# A nanobody against a UPF0033 domain-containing protein

We start with a 121-residue nanobody that sits against helices and a neighbouring loop of its target, a UPF0033 domain-containing protein from Catenovulum. Nobody has measured binding here: every structure and outcome is computed.

Target: MRFSLDSTGQMCPMPLLNLKLLLKNCKTGDTIEQSITDKTSLKDIPAWLENKGHQVEIIEKSDGTYLIKSLIL

Starting design: EVQLVESGGGLVQPGGSLRLSCAASGSDVDKMAKAWYRQAPGKGRELVAGINSGGGTDYADSVKGRFTISRDNAKNTLYLQMNSLRPEDTAVYYCAFFRWDASGGDDLDYWGQGTLVTVSS

The two are predicted to dock like this:
């Protein structure tokens, strides 16, 4: 299943905590697309996801927001 | 091991105020990220406010300007000051402490049992 999470405008720790809450509903093979603007979260979230064994891709958008795409493994 | 106990919930009229407390027992909690969540009957749990280890705070849009998260590291206590309460704030409120370690340690997630806040005339 594909999930979307809009964390633009949020500051650490809110984006990661919202992601952790969403992950409780995820199964292997699900994907999450999370939008963020916070630079601390841009560093912390991919690191946390990779430490849990998930695949992650970061896409910088033209408006200065970032999209973190993850595949739950 | 960390144990969290919430207190301060109750029945309050719209426009009123409550202060929730979350007392932590255990060691090394001052560096954890901390948050308040709430769950209204029949609804999913939602993140209300968070405070990071450095003291930075943020809030859900629905509570900005009305709620204030704070901490007292000397007392291992997390607070939520709730002002201008509305009926839609009615929920069980939970505190949670988090520690995650990017270098390969397991996450440490601790949750309280919850305290009920009812906002009704």
């Amino acid at each position: 299943m594909r999930f979307s999470l809009d964390s633009t405008g949020q500051m650490c720790p809110m984006p990661l905590l919202n992601l952790k809450l969403l992950l409780k509903n995820c199964k292997t093979g699900d994907t999450i697309e999370q939008s963020i603007t916070d630079k601390t979260s841009l560093k912390d979230i991919p690191a946390w996801l990779e430490n849990k064994g998930h695949q992650v891709e970061i896409i910088e958008k033209s408006d200065g927001t970032y999209l973190i795409k993850s595949l739950i493994l | 091991e960390v144990q969290l106990v919430e207190s301060g919930g109750g029945l309050v009229q719209p426009g009123g105020s409550l202060r929730l407390s979350c007392a932590a027992s255990g060691s090394d909690v001052d560096k954890m990220a901390k948050a308040w969540y709430r769950q209204a009957p029949g609804k999913g749990r939602e993140l209300v406010a968070g405070i990071n280890s450095g003291g930075g705070t943020d809030y859900a849009d629905s509570v900005k300007g009305r709620f204030t998260i704070s901490r007292d590291n000397a007392k291992n206590t997390l607070y939520l000051q709730m002002n201008s309460l509305r009926p839609e704030d009615t929920a069980v409120y939970y505190c949670a402490f988090f520690r995650w370690d990017a270098s390969g340690g397991d996450d440490l997630d601790y949750w309280g049992q919850g305290t009920l806040v009812t906002v009704s005339s």

Numbering runs sequentially along each chain, without an antibody scheme. The binder's CDR2 meets the target loop at M11 and C12, while its framework covers target M14, L17 and L21. CDR3 reaches across to target K20, W48, N51 and K52. Each round alters the best design so far, which we call the template.

1. We begin with D58→G + F98→K + D107→W, which the model says weakens the interface. In the template, D58 hydrogen-bonds to the backbone of target M11, F98 rests against target L17 and K20, and D107 pairs with target K20 and K52. The variant cannot be placed reliably, but removing an acid and adding a lysine near target lysines is a likely liability.

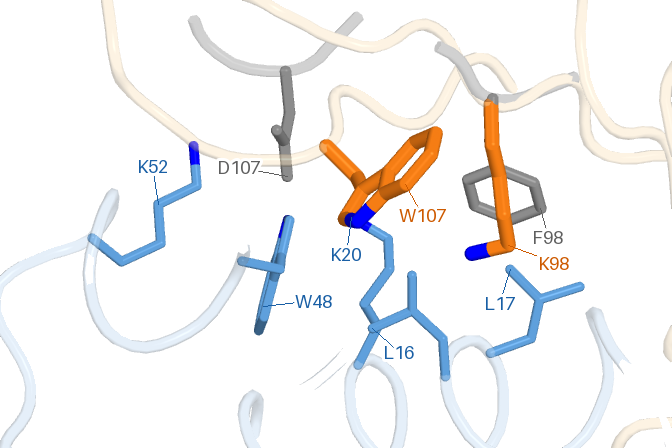
D107→W and F98→K are laid onto the earlier pose by target L16, L17, K20, W48 and K52, with old side chains gray, new ones orange and target residues blue. In every panel, a dashed line is a polar contact in that particular model; the description keeps to bonds found in a majority of the models.

2. Variant I51→D + N52→L is predicted to be a poorer binder, and its position is uncertain. Leucine cannot make a side-chain hydrogen bond to the backbone of target C12, as N52 does. Aspartate also puts a charge in place of hydrophobic I51, which only grazes target P13. Either could be costly.

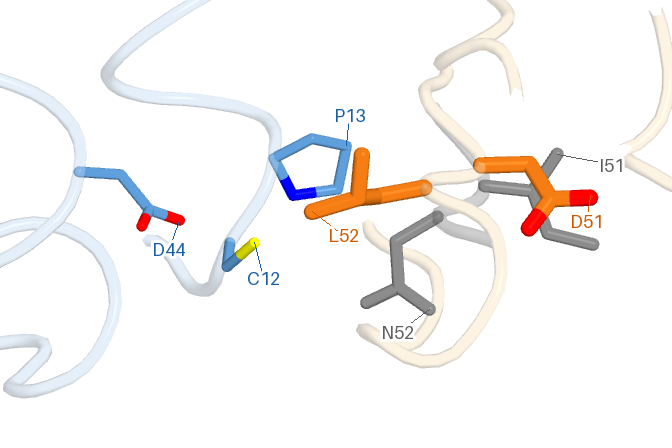
N52→L and I51→D appear with target C12, P13 and D44.

3. After F98→I + D101→G, the modelled interface is plausibly as stable as before, so the template stays. The smaller isoleucine hardly reaches target L17 and K20, and position 101 loses its backbone hydrogen bond to target N51. Apparently neither original contact is essential.

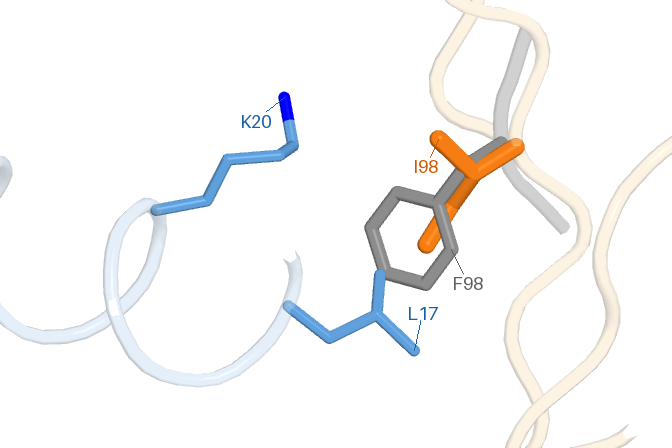
F98→I is shown beside target L17 and K20.

4. With I51→F + G105→T, the model says the interface holds about equally well. Neither position makes much contact before or after, yet the binder shifts. Its N52 loses the hydrogen bond to target C12, while its Y37, S53 and S103 gain bonds to target N18, C12 and N51, respectively. Gains and losses may cancel, and we keep the template.

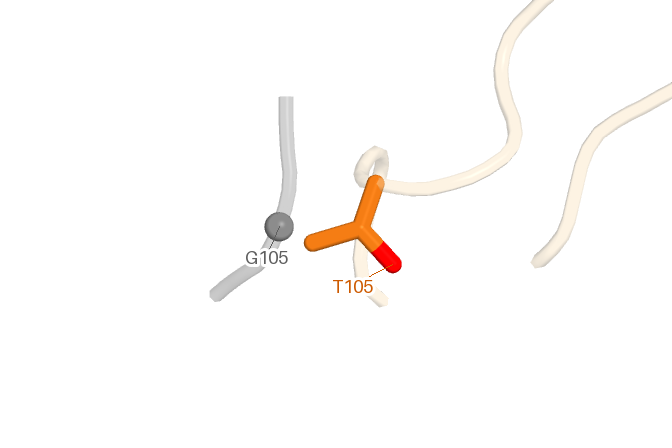
G105→T is shown with no target residue near enough to draw.

5. Variant G50→N + D101→S comes out as a weaker binder in the prediction. G50 lies just beside target P13 and M14, where a side chain may not fit. D101 bonds to target N51 through its backbone, but round 3 tolerates losing that, so suspicion falls on position 50. Without a dependable pose, this remains an inference.

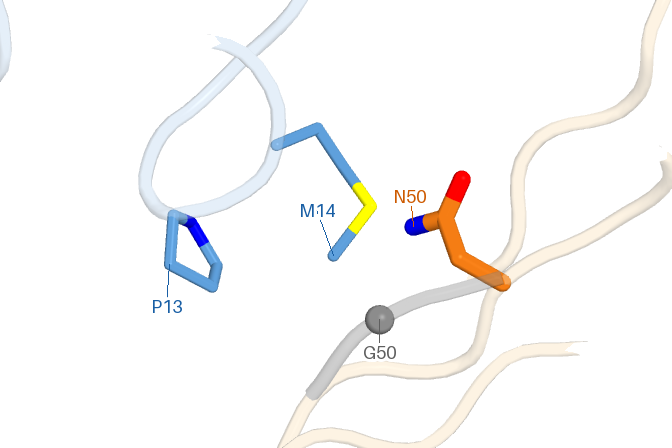
G50→N appears next to target P13 and M14.

6. After A35→G + F98→D, the computed interface is plausibly more stable, and this becomes our template. Aspartate keeps phenylalanine's contact with target L17 and K20 and adds a salt bridge to that lysine. Position 35 only brushes target L17 either way. Charge pairing is the natural explanation, although we never see either change alone.

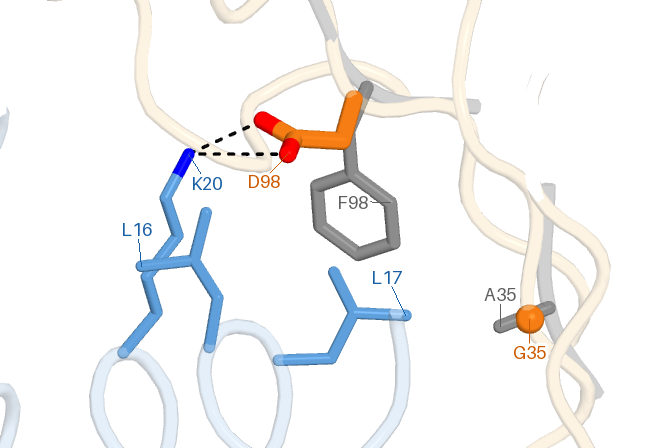
F98→D and A35→G are drawn with target L16, L17 and K20.

7. Next is N52→L + D107→W, which the model says greatly weakens the interface, leaving no trustworthy placement. Template N52 hydrogen-bonds to target C12, and D107 lies against target W48 while pairing with K52 nearby. Leucine cannot supply that hydrogen bond, nor tryptophan that charge.

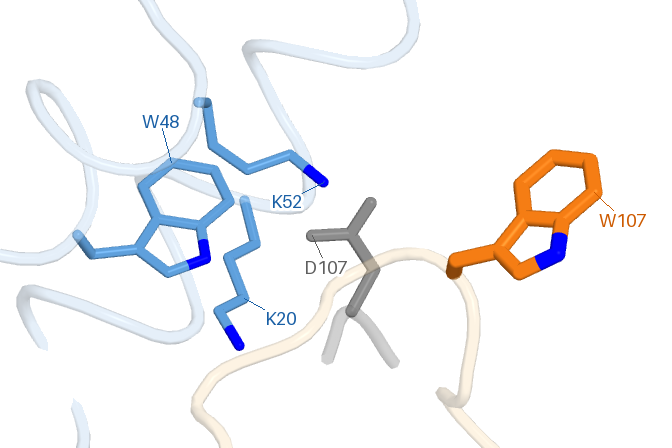
D107→W is laid onto the earlier pose among target K20, W48 and K52.

8. Variant D58→N + D98→F is expected to bind far worse. Restoring phenylalanine removes the charge that pairs with target K20. Asparagine neutralises D58, which bonds to the backbone of target M11 and leans on target M14. The new pose is too uncertain to tell us what survives.

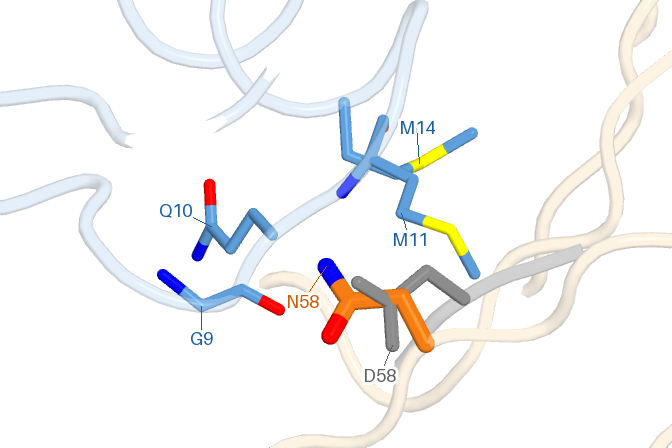
D58→N is shown with target G9, Q10, M11 and M14.

9. After A33→T + G104→K + D109→E, the predicted interface is plausibly much more stable, and we carry all three forward. Threonine keeps alanine's contact with target P13 and extends to target L17. Glutamate, one carbon longer than aspartate, forms a salt bridge with target K24 where D109 has no lasting partner. K104 makes no consistent contact here, so fuller packing and longer reach seem the likelier contributors.

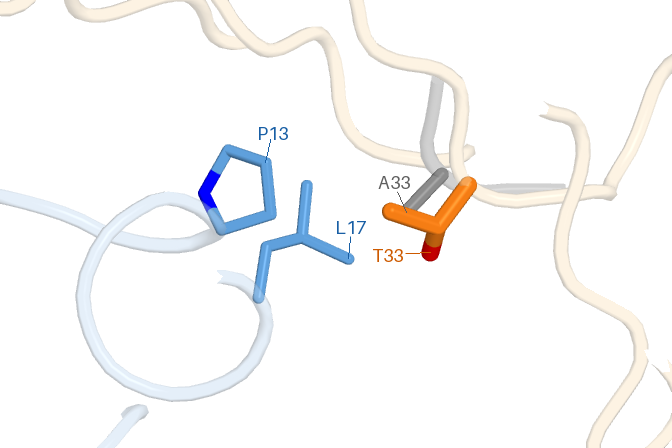
A33→T sits beside target P13 and L17.

10. For I51→Y + N52→M + G56→D, the model gives a much weaker interface. Methionine lies against target C12 and P13 just as asparagine does, and positions 51 and 56 remain at the fringe. The contacts do not explain this loss.

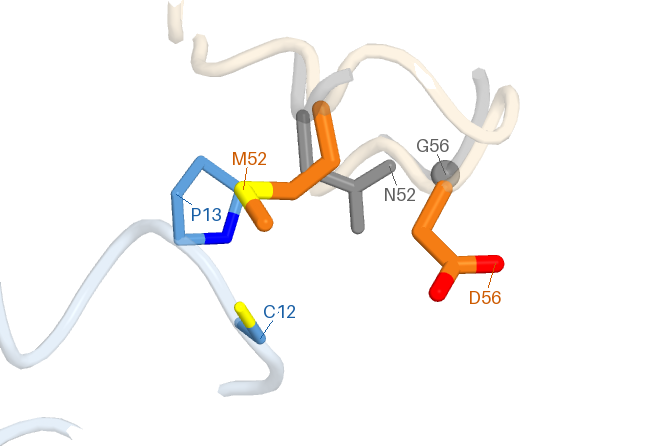
N52→M and G56→D appear with target C12 and P13.

11. Variant D58→N + Y59→H + A102→V is modelled as a badly compromised binder. N58 still rests on target M11 and M14 but loses the hydrogen bond to the M11 backbone. Position 102 loses its backbone bond to target N51, while position 59 stays marginal. The missing bonds may account for the drop: similar shape need not preserve polar contacts.

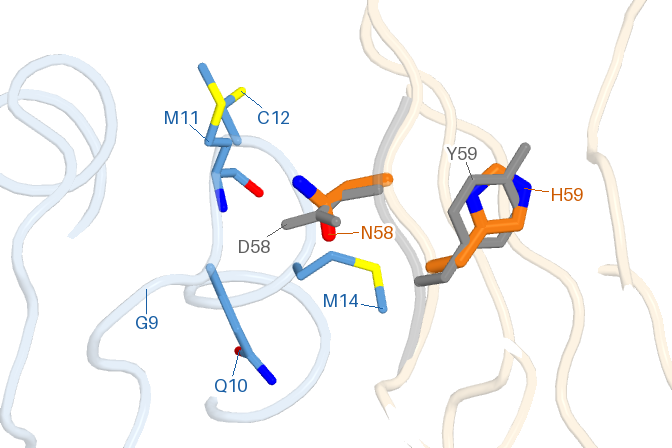
D58→N and Y59→H are drawn with target G9, Q10, M11, C12 and M14.

12. After K34→G + N52→D + D98→G, the computed interface is plausibly far less stable, with no reliable pose. Glycine at 98 cannot pair with target K20, and position 52 brings a charge to where asparagine meets target C12 and P13. K34 scarcely contacts the target, though glycine there might loosen the nanobody itself.

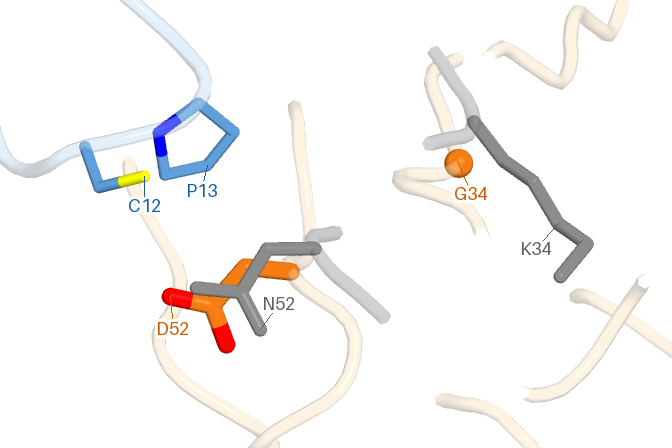
N52→D and K34→G are shown with target C12 and P13.

13. Now W100→I + S103→G, which the model says strengthens the interface, giving us a new template. Tryptophan lies against target A47 and W48, whereas isoleucine settles on target L16. G103 comes within grazing distance of target N51 and K52, and binder G105 gains a backbone hydrogen bond to that lysine. Perhaps a slimmer, more flexible CDR3 fits the helix better.

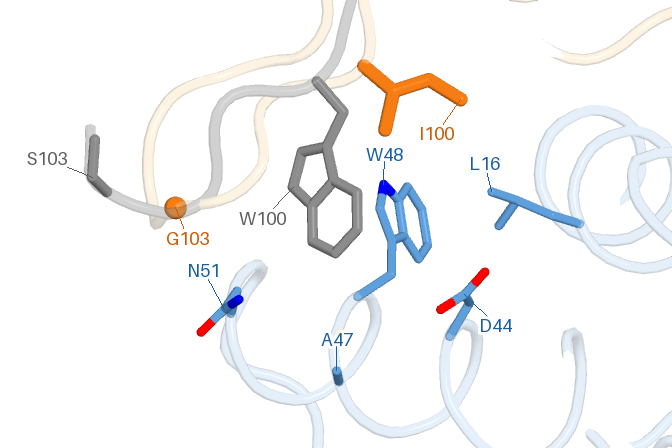
W100→I and S103→G appear among target L16, D44, A47, W48 and N51.

14. Variant G105→R + D106→A is predicted to bind less well. Glycine's backbone bond to target K52 gives way to an arginine that lies along K52 and bonds to its backbone, and A106 bonds to K52 too. These contacts offer no clear explanation, though making CDR3 more positive near a lysine may carry a cost.

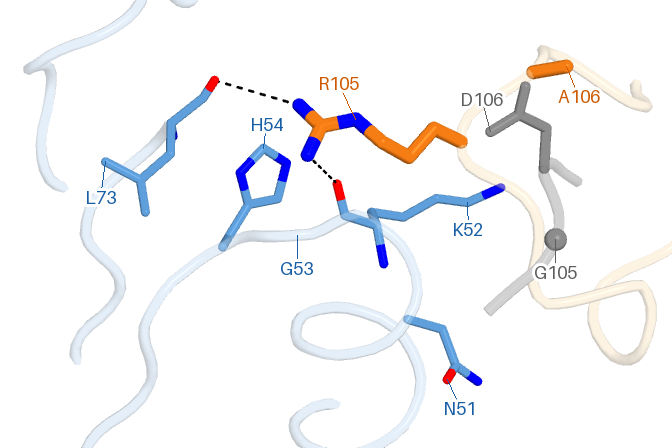
G105→R and D106→A are shown by target N51, K52, G53, H54 and L73, with the old binder laid onto the new pose.

15. After D98→Y + D101→E + G103→Q, the modelled interface is plausibly less stable. Tyrosine covers target L17 and K20 but gives up the salt bridge, while positions 101 and 103 remain peripheral. This suggests that aromatic packing is a poor trade for charge here.

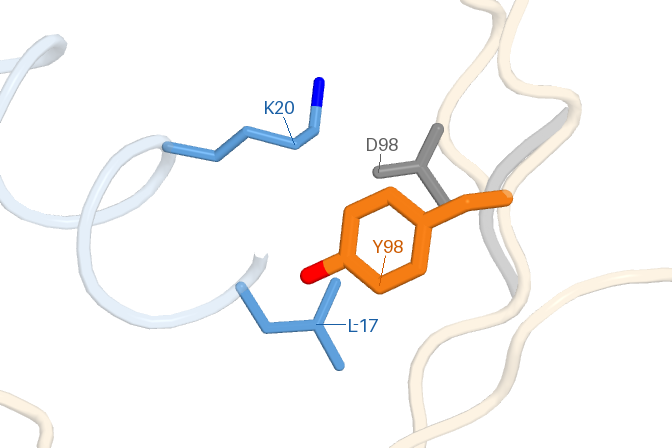
D98→Y is drawn beside target L17 and K20.

16. With T33→V + D98→F + G103→S, the model says the interface weakens. Valine preserves threonine's contacts with target P13 and L17, and S103 finds no regular partner. Phenylalanine, like tyrosine, exchanges the salt bridge to target K20 for packing, making it the leading suspect.

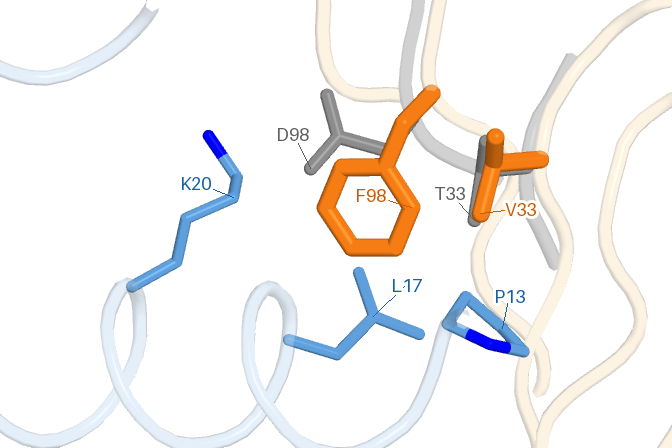
T33→V and D98→F appear with target P13, L17 and K20.

17. Variant G56→E + G105→H is expected to be a poorer binder. Position 56 still just skims target C12 and P13. Histidine loses glycine's backbone bond to target K52, and binder A102 loses its bond to target N51, so a side chain at 105 may disturb the loop's shape.

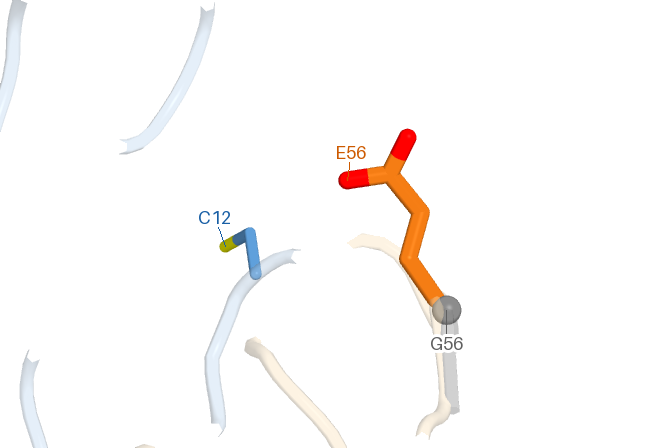
G56→E is shown near target C12.

18. After D58→Y + D101→Y + A102→I, the predicted interface is plausibly much less stable. Y58 lies against target Q10 and M14, I102 meets target D44 and W48, and Y101 hardly engages. The hydrogen bonds from 58 to target M11 and from 102 to target N51 disappear. The binder also shifts, pulling its N52 off target C12 and P13, and the new packing apparently cannot compensate.

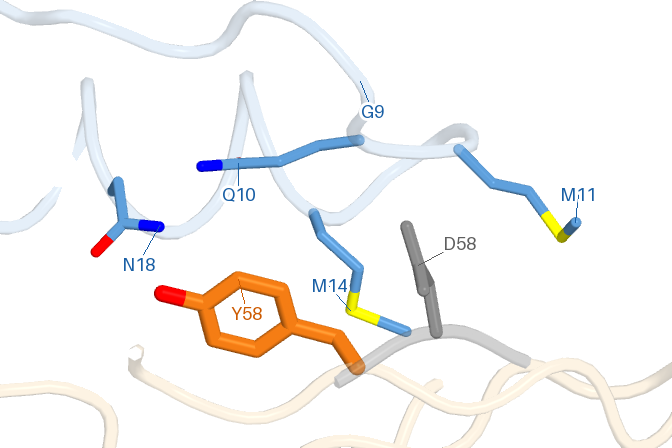
D58→Y is drawn with target G9, Q10, M11, M14 and N18.

The best design overall comes from round 13 and carries A33→T + A35→G + F98→D + W100→I + S103→G + G104→K + D109→E. It is predicted to bind far better than the start, with a confidently modelled interface.

Final design: EVQLVESGGGLVQPGGSLRLSCAASGSDVDKMTKGWYRQAPGKGRELVAGINSGGGTDYADSVKGRFTISRDNAKNTLYLQMNSLRPEDTAVYYCAFDRIDAGKGDDLEYWGQGTLVTVSS

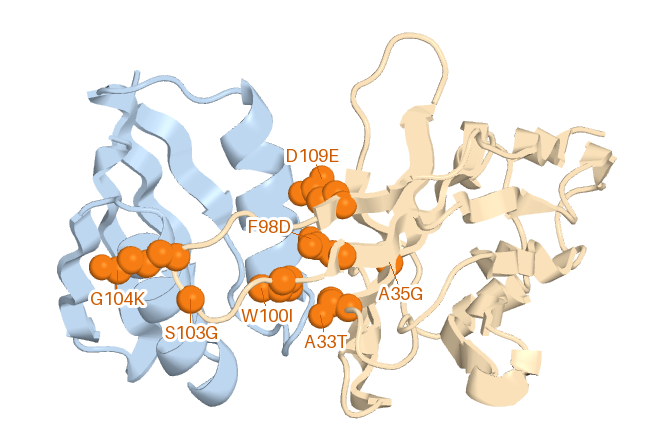
The final complex shows the target in pale blue, the binder in pale orange and the side chains that differ from the start as orange spheres.

So what does this target want? Since changes always come in groups, our reading of any one position is an inference. The predictions favor acids facing the target's lysines: binder D98 with K20, D107 with K20 and K52, and E109 with K20 and K24. They favor packing from binder T33, Y37, L47 and I100 over target P13, M14, L16, L17 and L21, with a modest branched side chain at 33 and 100.

In CDR2, they favor keeping N52 against target C12 and P13, and D58 bonded to the backbone of target M11. In CDR3, they favor small residues at 102, 103 and 105, where the binder's backbone bonds to target N51 and K52. They disfavor replacing N52 or D58, giving up the acid at 98 or 107 for an aromatic ring, and crowding that stretch of CDR3 with bulky side chains.